The target is a glutaminase from Microbacterium: MEDLPTLLRETRERLAAVPRARLGEVRGPGRIRRLFGGRPVIAPADKVWHLGVLLVGEADVWATGTVLRAEREVIRGYSAESQRERAVIRGMAFRGGFATGETFHVEWSPIDVERITSGGSSGPVTWDGERLMLRWSPAGFLTPLADYLDERIRLAQG

The starting design is a minibinder of 74 residues: MSAQELTYDFTDAMYDAKSKAEARRAFRKFKDDAAAVGYPFADSNFDLFYEAAKNGKLNLEMLYEANRRERRRQ

Modelled complex:
């Protein structure tokens, strides 16, 4: 029976020389700041390695959401709603303390390692018998987690 | 620059493109840069990525899968 904590420890060891990006966490303005026109921001949080649909931190793991680069918002010249939405999110990160051009992740969701270790599922991670599996596509295809991690680690190493 | 960092730059460029011609130039640059670090793509991937970006659906898994298919074709 595969052991998720062991796979993650080995993964972190293999990635030790690979730079990490940061999770972004949405922070709303406090009530007083909102009265003066305060706007929500996206603040830097945990450092993570991005491995496909997984975000691996020093002690925790998340399912990926959206990856973006922080940038001062310039509200002009947008021809599509998706461009405008991305610009707003990128600006929130800039106002939240990310440097221009810094990679950040939003809309991530926690993966419960303890639940998986006890035989359950969490986010894209599940079991097929005694083997850990990963749901990596919208179609719901599963692949062995160990193989997926090995491939994504190699891509991250260059 | 890592293959992953190149995909971030390319994804941003595709979402920010003001025209299909601009998007195609970004794809050509990405394809050349990615191939130089062993991360090949097919010319035909452009249409897939362009349509995905227009619909807000271009993501890193799509790029990784396209690369995986190109590596297997070679």
């Amino acid at each position: 029976m595969e052991d998720l904590p062991t796979l993650l420890r080995e993964t972190r060891e293999r990635l030790a020389a690979v730079p990490r990006a940061r999770l972004g966490e949405v922070r709303g303005p406090g009530r007083i700041r909102r009265l003066f026109g305060g706007r929500p921001v996206i603040a830097p949080a945990d450092k993570v390695w991005h491995l496909g649909v997984l975000l691996v931190g020093e002690a925790d793991v998340w399912a990926t959401g959206t990856v973006l680069r922080a940038e001062r918002e310039v509200i002009r010249g947008y021809s599509a709603e998706s461009q405008r939405e991305r610009a707003v999110i990128r600006g929130m990160a800039f106002r939240g303390g990310f440097a221009t051009g810094e990679t950040f992740h939003v809309e991530w969701s926690p993966i419960d390692v303890e639940r998986i270790t006890s035989g359950g599922s969490s986010g894209p991670v599940t079991w097929d018998g005694e083997r850990l599996m990963l749901r990596w596509s919208p179609a719901g295809f599963l692949t062995p987690l160990a193989d997926y991690l090995d491939e994504r680690i190699r891509l991250a190493q260059g | 620059m890592s293959a992953q960092e190149l995909t971030y730059d390319f994804t941003d460029a595709m979402y920010d493109a003001k025209s299909k011609a601009e998007a195609r130039r970004a794809f050509r640059k990405f394809k050349d840069d990615a191939a130089a670090v062993g991360y090949p793509f097919a010319d035909s991937n452009f249409d897939l990525f362009y349509e995905a970006a227009k619909n807000g659906k271009l993501n890193l898994e799509m790029l990784y899968e396209a690369n995986r298919r190109e590596r297997r074709r070679q």

The binder meets the site mainly through helices 1 and 4. On helix 1, Gln4 and Tyr8 hydrogen-bond to target His50, while Asp9, Asp12 and Asp16 pair with target Arg69, Arg86 and Arg90. On helix 4, Glu61, Tyr64 and Arg71 face the target helix bearing Tyr148, Glu151, Arg152 and Leu155.

All structures and binding outcomes here come from computation, not measurement. Each trial makes one replacement in the incumbent, the best design so far, and only an improvement is carried forward.

## Trial 1: p.Glu70Ala

The replacement p.Glu70Ala, in helix 4, is predicted to be harmless. Neither glutamate nor alanine keeps up any contact with the target, so the interface appears to have no use for this charge. A tie leaves the incumbent in place.

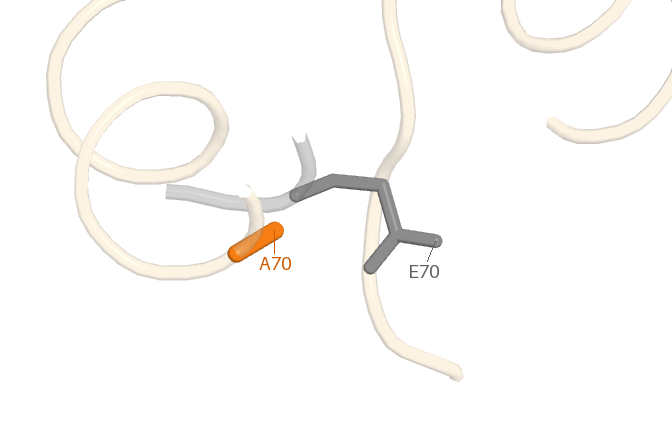
Close-up of p.Glu70Ala, with the old side chain gray and the new one orange; target residues, blue when shown, are too distant to appear here. Each close-up shows one of several predicted models, with close polar atoms joined by dashes; a bond that most other predictions lack is treated as absent in the text.

## Trial 2: p.Leu60Met

Predicted affinity rises with p.Leu60Met, in helix 4. Leucine only grazes target His50 and Val67, and methionine does the same. Its flexible, unbranched side chain may fit more comfortably, but the contacts do not explain the gain. Met60 joins the incumbent.

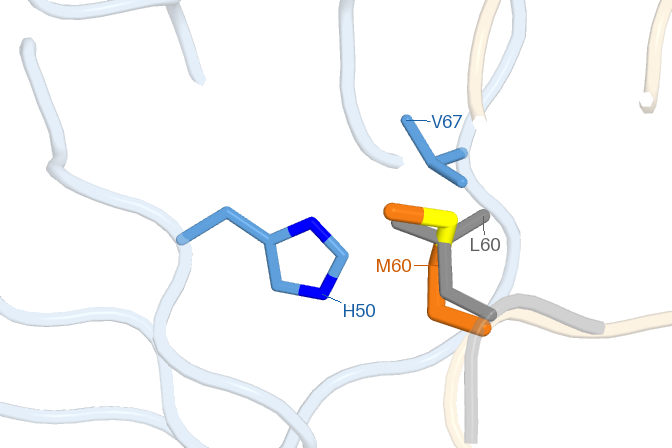
The replacement p.Leu60Met beside target His50 and Val67.

## Trial 3: p.Asp32Arg

Predicted affinity holds about level with p.Asp32Arg, in helix 2. This reverses a charge and lengthens the side chain, yet neither residue engages the target, which probably explains the tolerance. Asp32 stays.

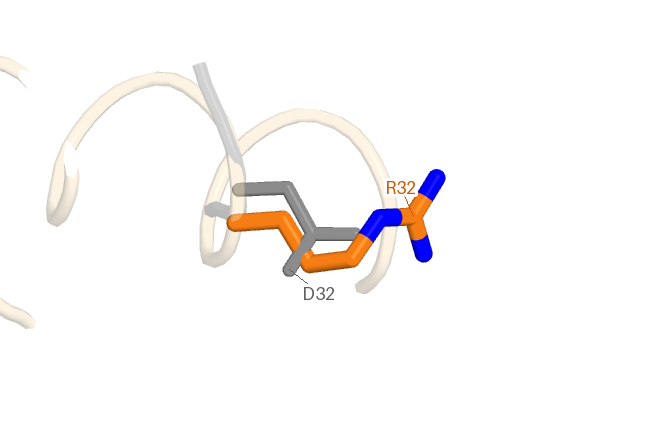
The replacement p.Asp32Arg, with no target residue near enough to draw.

## Trial 4: p.Glu61Ser

In helix 4, p.Glu61Ser is predicted to weaken binding. Glu61 rests against target Gly52, Val53 and Tyr148, hydrogen-bonds to Tyr148 and forms a salt bridge with Arg152. Serine is uncharged and probably too short to do this work, though the variant cannot be placed reliably on the target, so its contacts are unknown. The incumbent keeps Glu61.

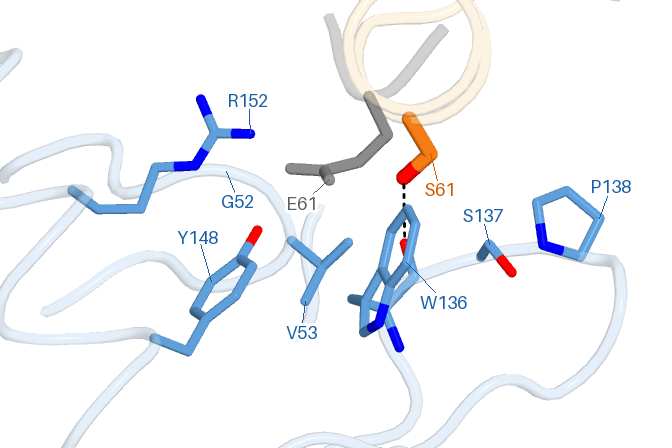
The replacement p.Glu61Ser among target residues including Gly52, Val53, Tyr148 and Arg152.

## Trial 5: p.Asp16Glu

Lengthening an acid in helix 1 through p.Asp16Glu is predicted to be harmless. Aspartate pairs with target Arg90 but lies near the like charge of target Glu71. Glutamate reaches both Arg76 and Arg90 on the target, and binder Asp12 also picks up Arg90. Extra salt bridges need not raise predicted affinity, perhaps because charged groups give up water and mobility to form them. Asp16 remains.

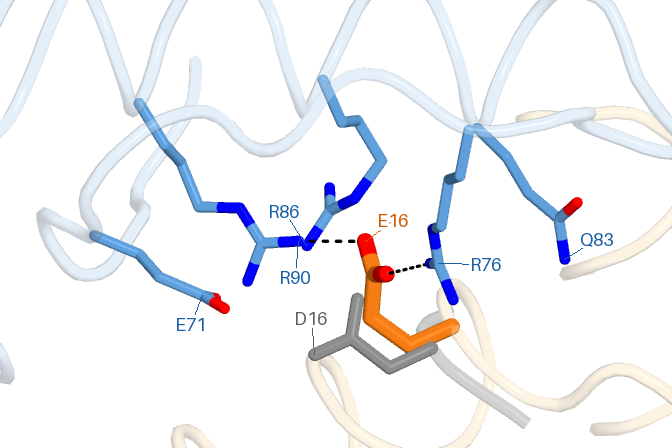
The replacement p.Asp16Glu with target Glu71, Arg76, Gln83, Arg86 and Arg90.

## Trial 6: p.Glu65Arg

With p.Glu65Arg, in helix 4, predicted binding is essentially unchanged. Glutamate lies against target Trp136, whereas arginine only brushes Trp136 and Ser137. Binder Arg68 also loses its salt bridge to target Glu151. The sign of the charge at position 65 seems to matter little, and the incumbent stands.

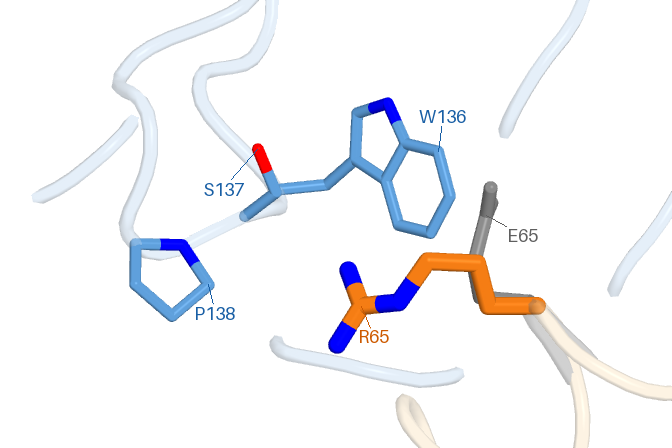
The replacement p.Glu65Arg next to target Trp136, Ser137 and Pro138.

## Trial 7: p.Ala53Ser

The helix 3 replacement p.Ala53Ser is predicted to be harmless. Alanine has no lasting target contact, and serine makes only a glancing one with target Ser82. Elsewhere, binder Tyr8 stops packing against target His50. These shifts have no evident net effect, and Ala53 is retained.

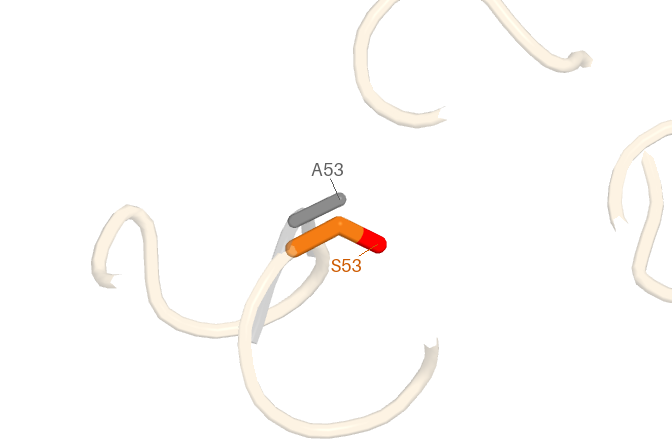
The replacement p.Ala53Ser, with no target residue close enough to show.

## Trial 8: p.Glu61Ala

Predicted affinity falls with p.Glu61Ala. A methyl group cannot supply glutamate's hydrogen bond to target Tyr148 or its salt bridge to Arg152, and it merely skims target Val53, Trp136 and Pro138. Binder Met60 settles against target Val67, but binder Tyr64 leaves target Leu155. As with serine, the likely cost is the loss of both reach and carboxylate. Glu61 stays.

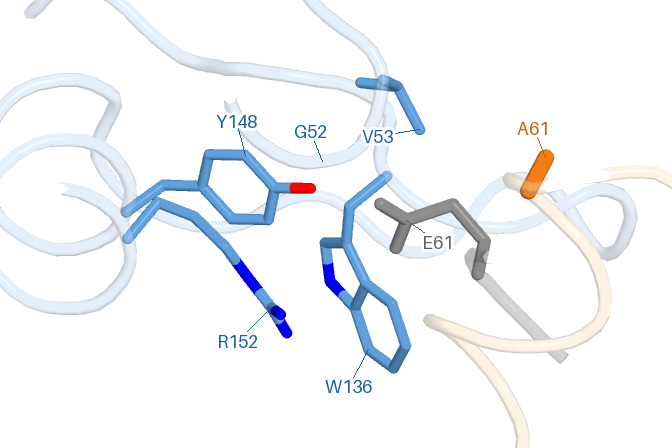
The replacement p.Glu61Ala with target Gly52, Val53, Trp136, Tyr148 and Arg152.

## Trial 9: p.Asp12Lys

In helix 1, p.Asp12Lys is predicted to weaken binding severely. Aspartate forms a salt bridge with target Arg86, within an arginine-rich patch. Lysine would remove that attraction and put a positive charge among other positive charges. Repulsion is a reasonable inference, although no dependable bound arrangement emerges for the variant. The incumbent keeps Asp12.

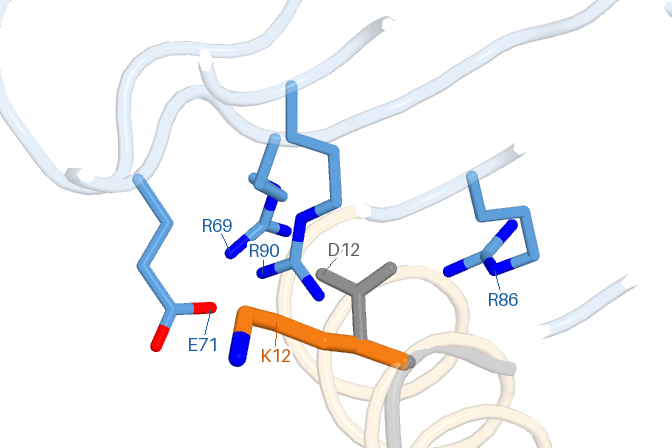
The p.Asp12Lys variant laid onto the incumbent's pose, with target Arg69, Glu71, Arg86 and Arg90.

## Trial 10: p.Tyr39Ala

The loop replacement p.Tyr39Ala is predicted to be harmful. The tyrosine ring leans on target Leu155, while alanine no longer holds contact with the target. The salt bridge from binder Arg71 to target Glu151 disappears too. Covering the nonpolar leucine probably matters, though either loss could contribute. Tyr39 is kept.

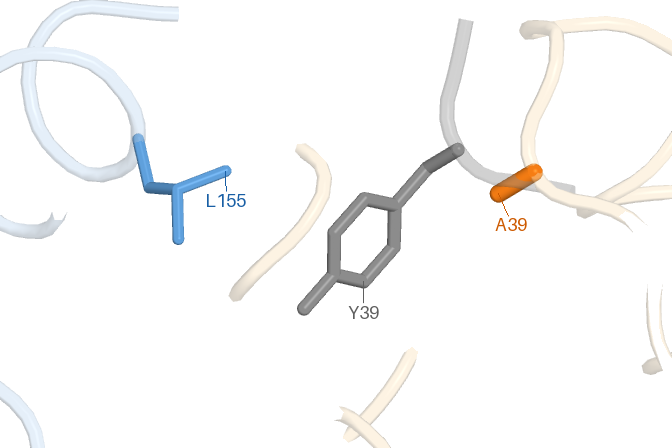
The replacement p.Tyr39Ala beside target Leu155.

## Trial 11: p.Glu61Leu

With p.Glu61Leu, predicted affinity falls. Leucine preserves packing against target Val53 but lacks glutamate's polar links to Tyr148 and Arg152. Binder Tyr64 trades target Leu155 for Trp136 and Tyr148, and binder Glu65 gains contact with target Ser137. Nonpolar bulk and rearranged packing apparently cannot substitute for the carboxylate, so the incumbent is unchanged.

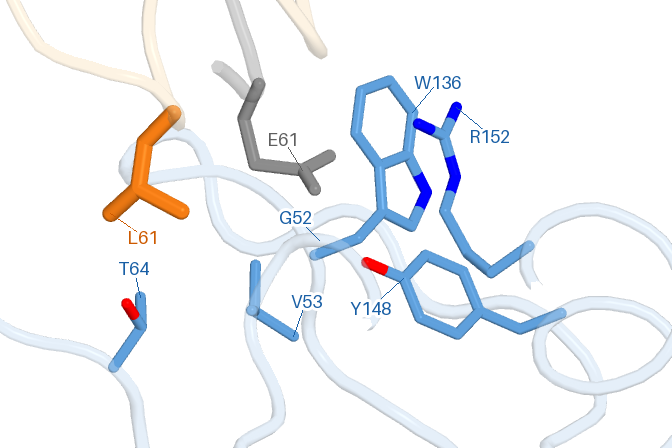
The replacement p.Glu61Leu among target residues including Val53, Trp136, Tyr148 and Arg152.

## Trial 12: p.Met14Leu

Predicted affinity scarcely moves with p.Met14Leu, in helix 1. Both residues are hydrophobic, and neither has a persistent partner on the target. Binder Arg68 loses its pairing with target Glu151, again without apparent cost. Met14 remains.

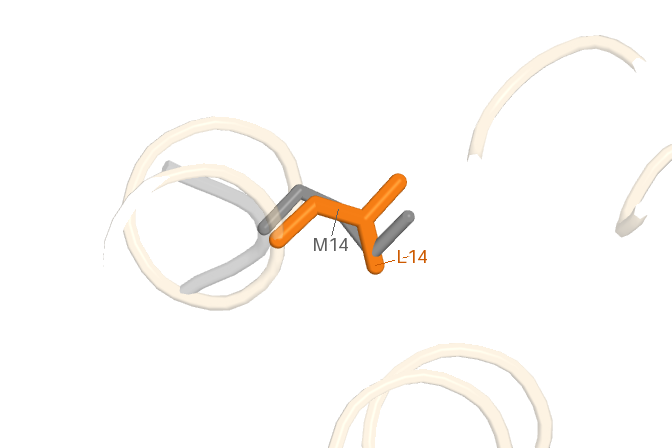
The replacement p.Met14Leu, with no target residue within drawing distance.

## Trial 13: p.Thr7Ser

The helix 1 replacement p.Thr7Ser is predicted to be helpful. It removes a methyl group and keeps the hydroxyl, but neither residue makes sustained contact with the target. The salt bridge between binder Arg68 and target Glu151 is lost, so the contacts offer no explanation for the gain. The new incumbent carries Ser7 along with Met60.

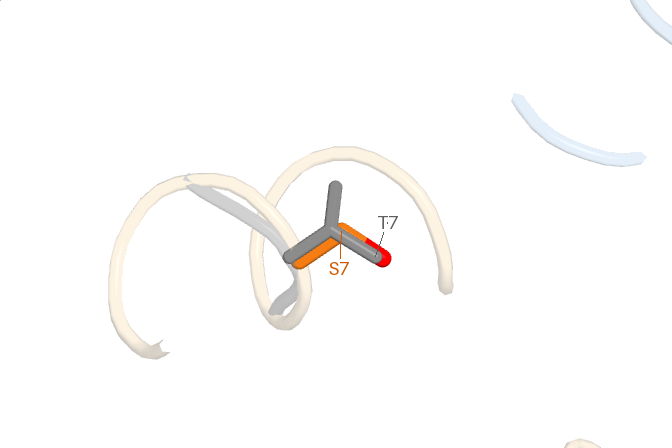
The replacement p.Thr7Ser, with the target too far away to draw.

## Trial 14: p.Glu65Tyr

Predicted affinity rises sharply with p.Glu65Tyr. In the incumbent, glutamate only grazes target Trp136, whereas tyrosine packs against both Trp136 and Phe141. A broad ring plausibly suits this aromatic surface better than the charged chains of glutamate or arginine.

Other contacts shift as well. Binder Tyr64 gains packing with target Trp136, binder Gln4 with target His50, and binder Asp12 pairs with target Arg69, while binder Ala17 loses its backbone hydrogen bond to target Gln83. Tyr65 enters the incumbent.

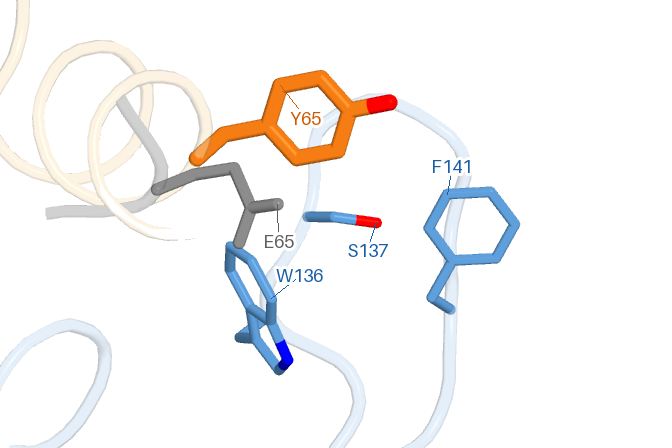
The replacement p.Glu65Tyr with target Trp136, Ser137 and Phe141.

## Trial 15: p.Ser2Asn

Near the binder's amino terminus, p.Ser2Asn is predicted to weaken binding. Serine sits against target Ala156; asparagine keeps that contact, hydrogen-bonds to the Ala156 backbone and reaches Gly158. However, binder Ala3 loses its backbone hydrogen bond with target Leu155, binder Asp12 parts from target Arg69, and binder Lys18 approaches the like charge of target Arg76. These costs seem to outweigh the local gain, and Ser2 stays.

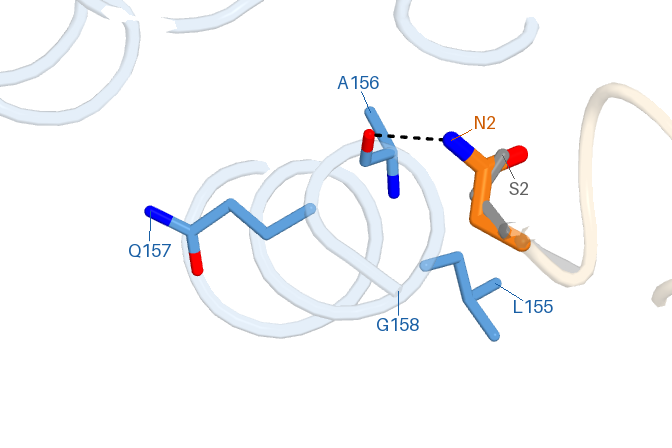
The replacement p.Ser2Asn alongside target Leu155, Ala156, Gln157 and Gly158.

## Trial 16: p.Ala3Gly

At the start of helix 1, p.Ala3Gly is predicted to be harmful. Glycine keeps the backbone hydrogen bond with target Leu155 but has no methyl group to pack against it. Binder Tyr64 also loses Leu155, and binder Asp12 loses target Arg69. Reduced packing and glycine's tendency to loosen helices may both contribute. Ala3 is retained.

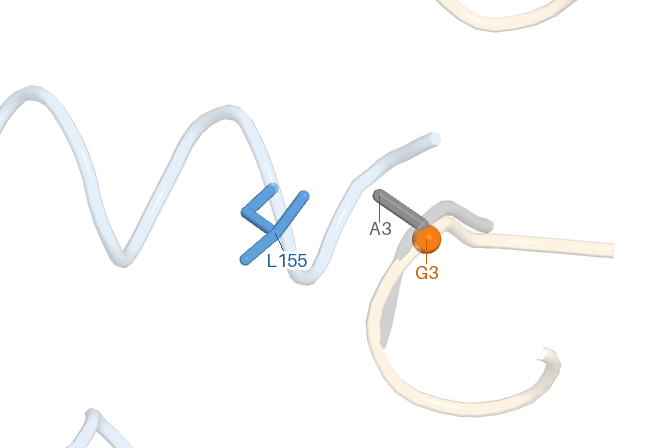
The replacement p.Ala3Gly next to target Leu155.

## Trial 17: p.Gln4Glu

Predicted affinity falls steeply with p.Gln4Glu, in helix 1. Glutamine packs against target His50 and Ala156, hydrogen-bonds to the His50 backbone, and shares a main-chain hydrogen bond with target Leu155. Glutamate exchanges all this for a salt bridge to target Arg152. Binder Met60 gains packing with His50, but binder Ala3 loses its backbone bond to Leu155.

The side chains are similar in shape, but an amide can donate a hydrogen bond and a carboxylate cannot, which may account for the disruption. The incumbent keeps Gln4.

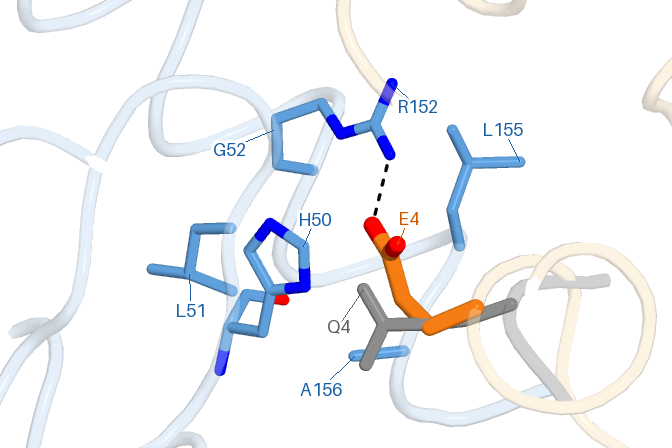
The replacement p.Gln4Glu among target residues including His50, Arg152, Leu155 and Ala156.

## Trial 18: p.Glu61Val

The replacement p.Glu61Val is predicted to be very harmful. In this incumbent, Glu61 lies against target Gly52 and Val53 and hydrogen-bonds to Tyr148. Valine's short, branched side chain cannot make that bond and is less suited to a helix. Both are plausible causes, but the variant's position on the target is too uncertain to read its contacts. Glu61 remains.

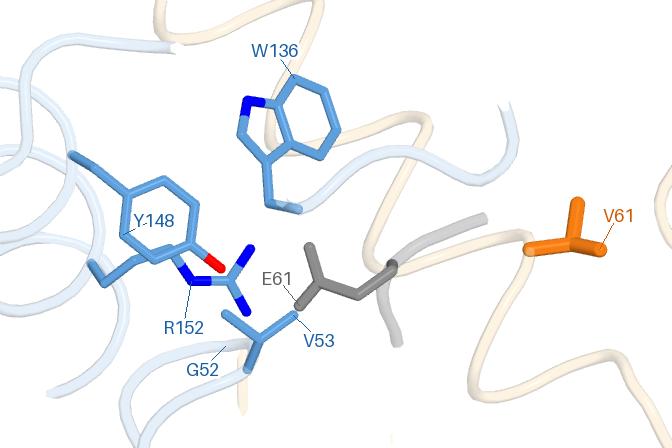
The p.Glu61Val variant laid onto the incumbent's pose, with target Gly52, Val53, Trp136, Tyr148 and Arg152.

## The resulting design

The best design overall combines p.Thr7Ser, p.Leu60Met and p.Glu65Tyr, and is predicted to bind far better than the starting design.

Its sequence is: MSAQELSYDFTDAMYDAKSKAEARRAFRKFKDDAAAVGYPFADSNFDLFYEAAKNGKLNMEMLYYANRRERRRQ

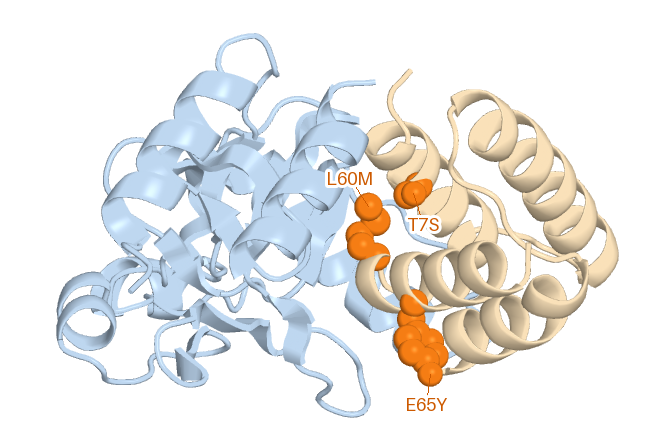
The whole final complex, with the target pale blue, the binder pale orange and the side chains that differ from the start as orange spheres.

## What this target wants

Along binder helix 1, the predictions favor acids facing the target's arginines, notably Asp12 between Arg69 and Arg86; position 16 accepts either acid. They also favor serine at position 2, alanine at 3 and glutamine at 4, which fit against target His50, Leu155 and Ala156. Binder Tyr39 adds a ring over Leu155. Binder Tyr8, Asp9, Tyr15, Tyr64, Arg68 and Arg71 also contact the target, but no trial tests them directly.

On helix 4, the predictions favor tyrosine at 65 against target Trp136 and Phe141, and glutamate at 61 reaching target Tyr148. Binder Ser7 and Met60 are preferred for reasons the contacts leave open, while the replacements tried at 14, 32, 53 and 70 make little difference.

The predictions argue against a positive charge at binder position 12, an acid at 4, short or nonpolar residues at 61, and trimming the side chains at 3 or 39. They also discourage gaining a local contact at the expense of the backbone hydrogen bonds to target Leu155.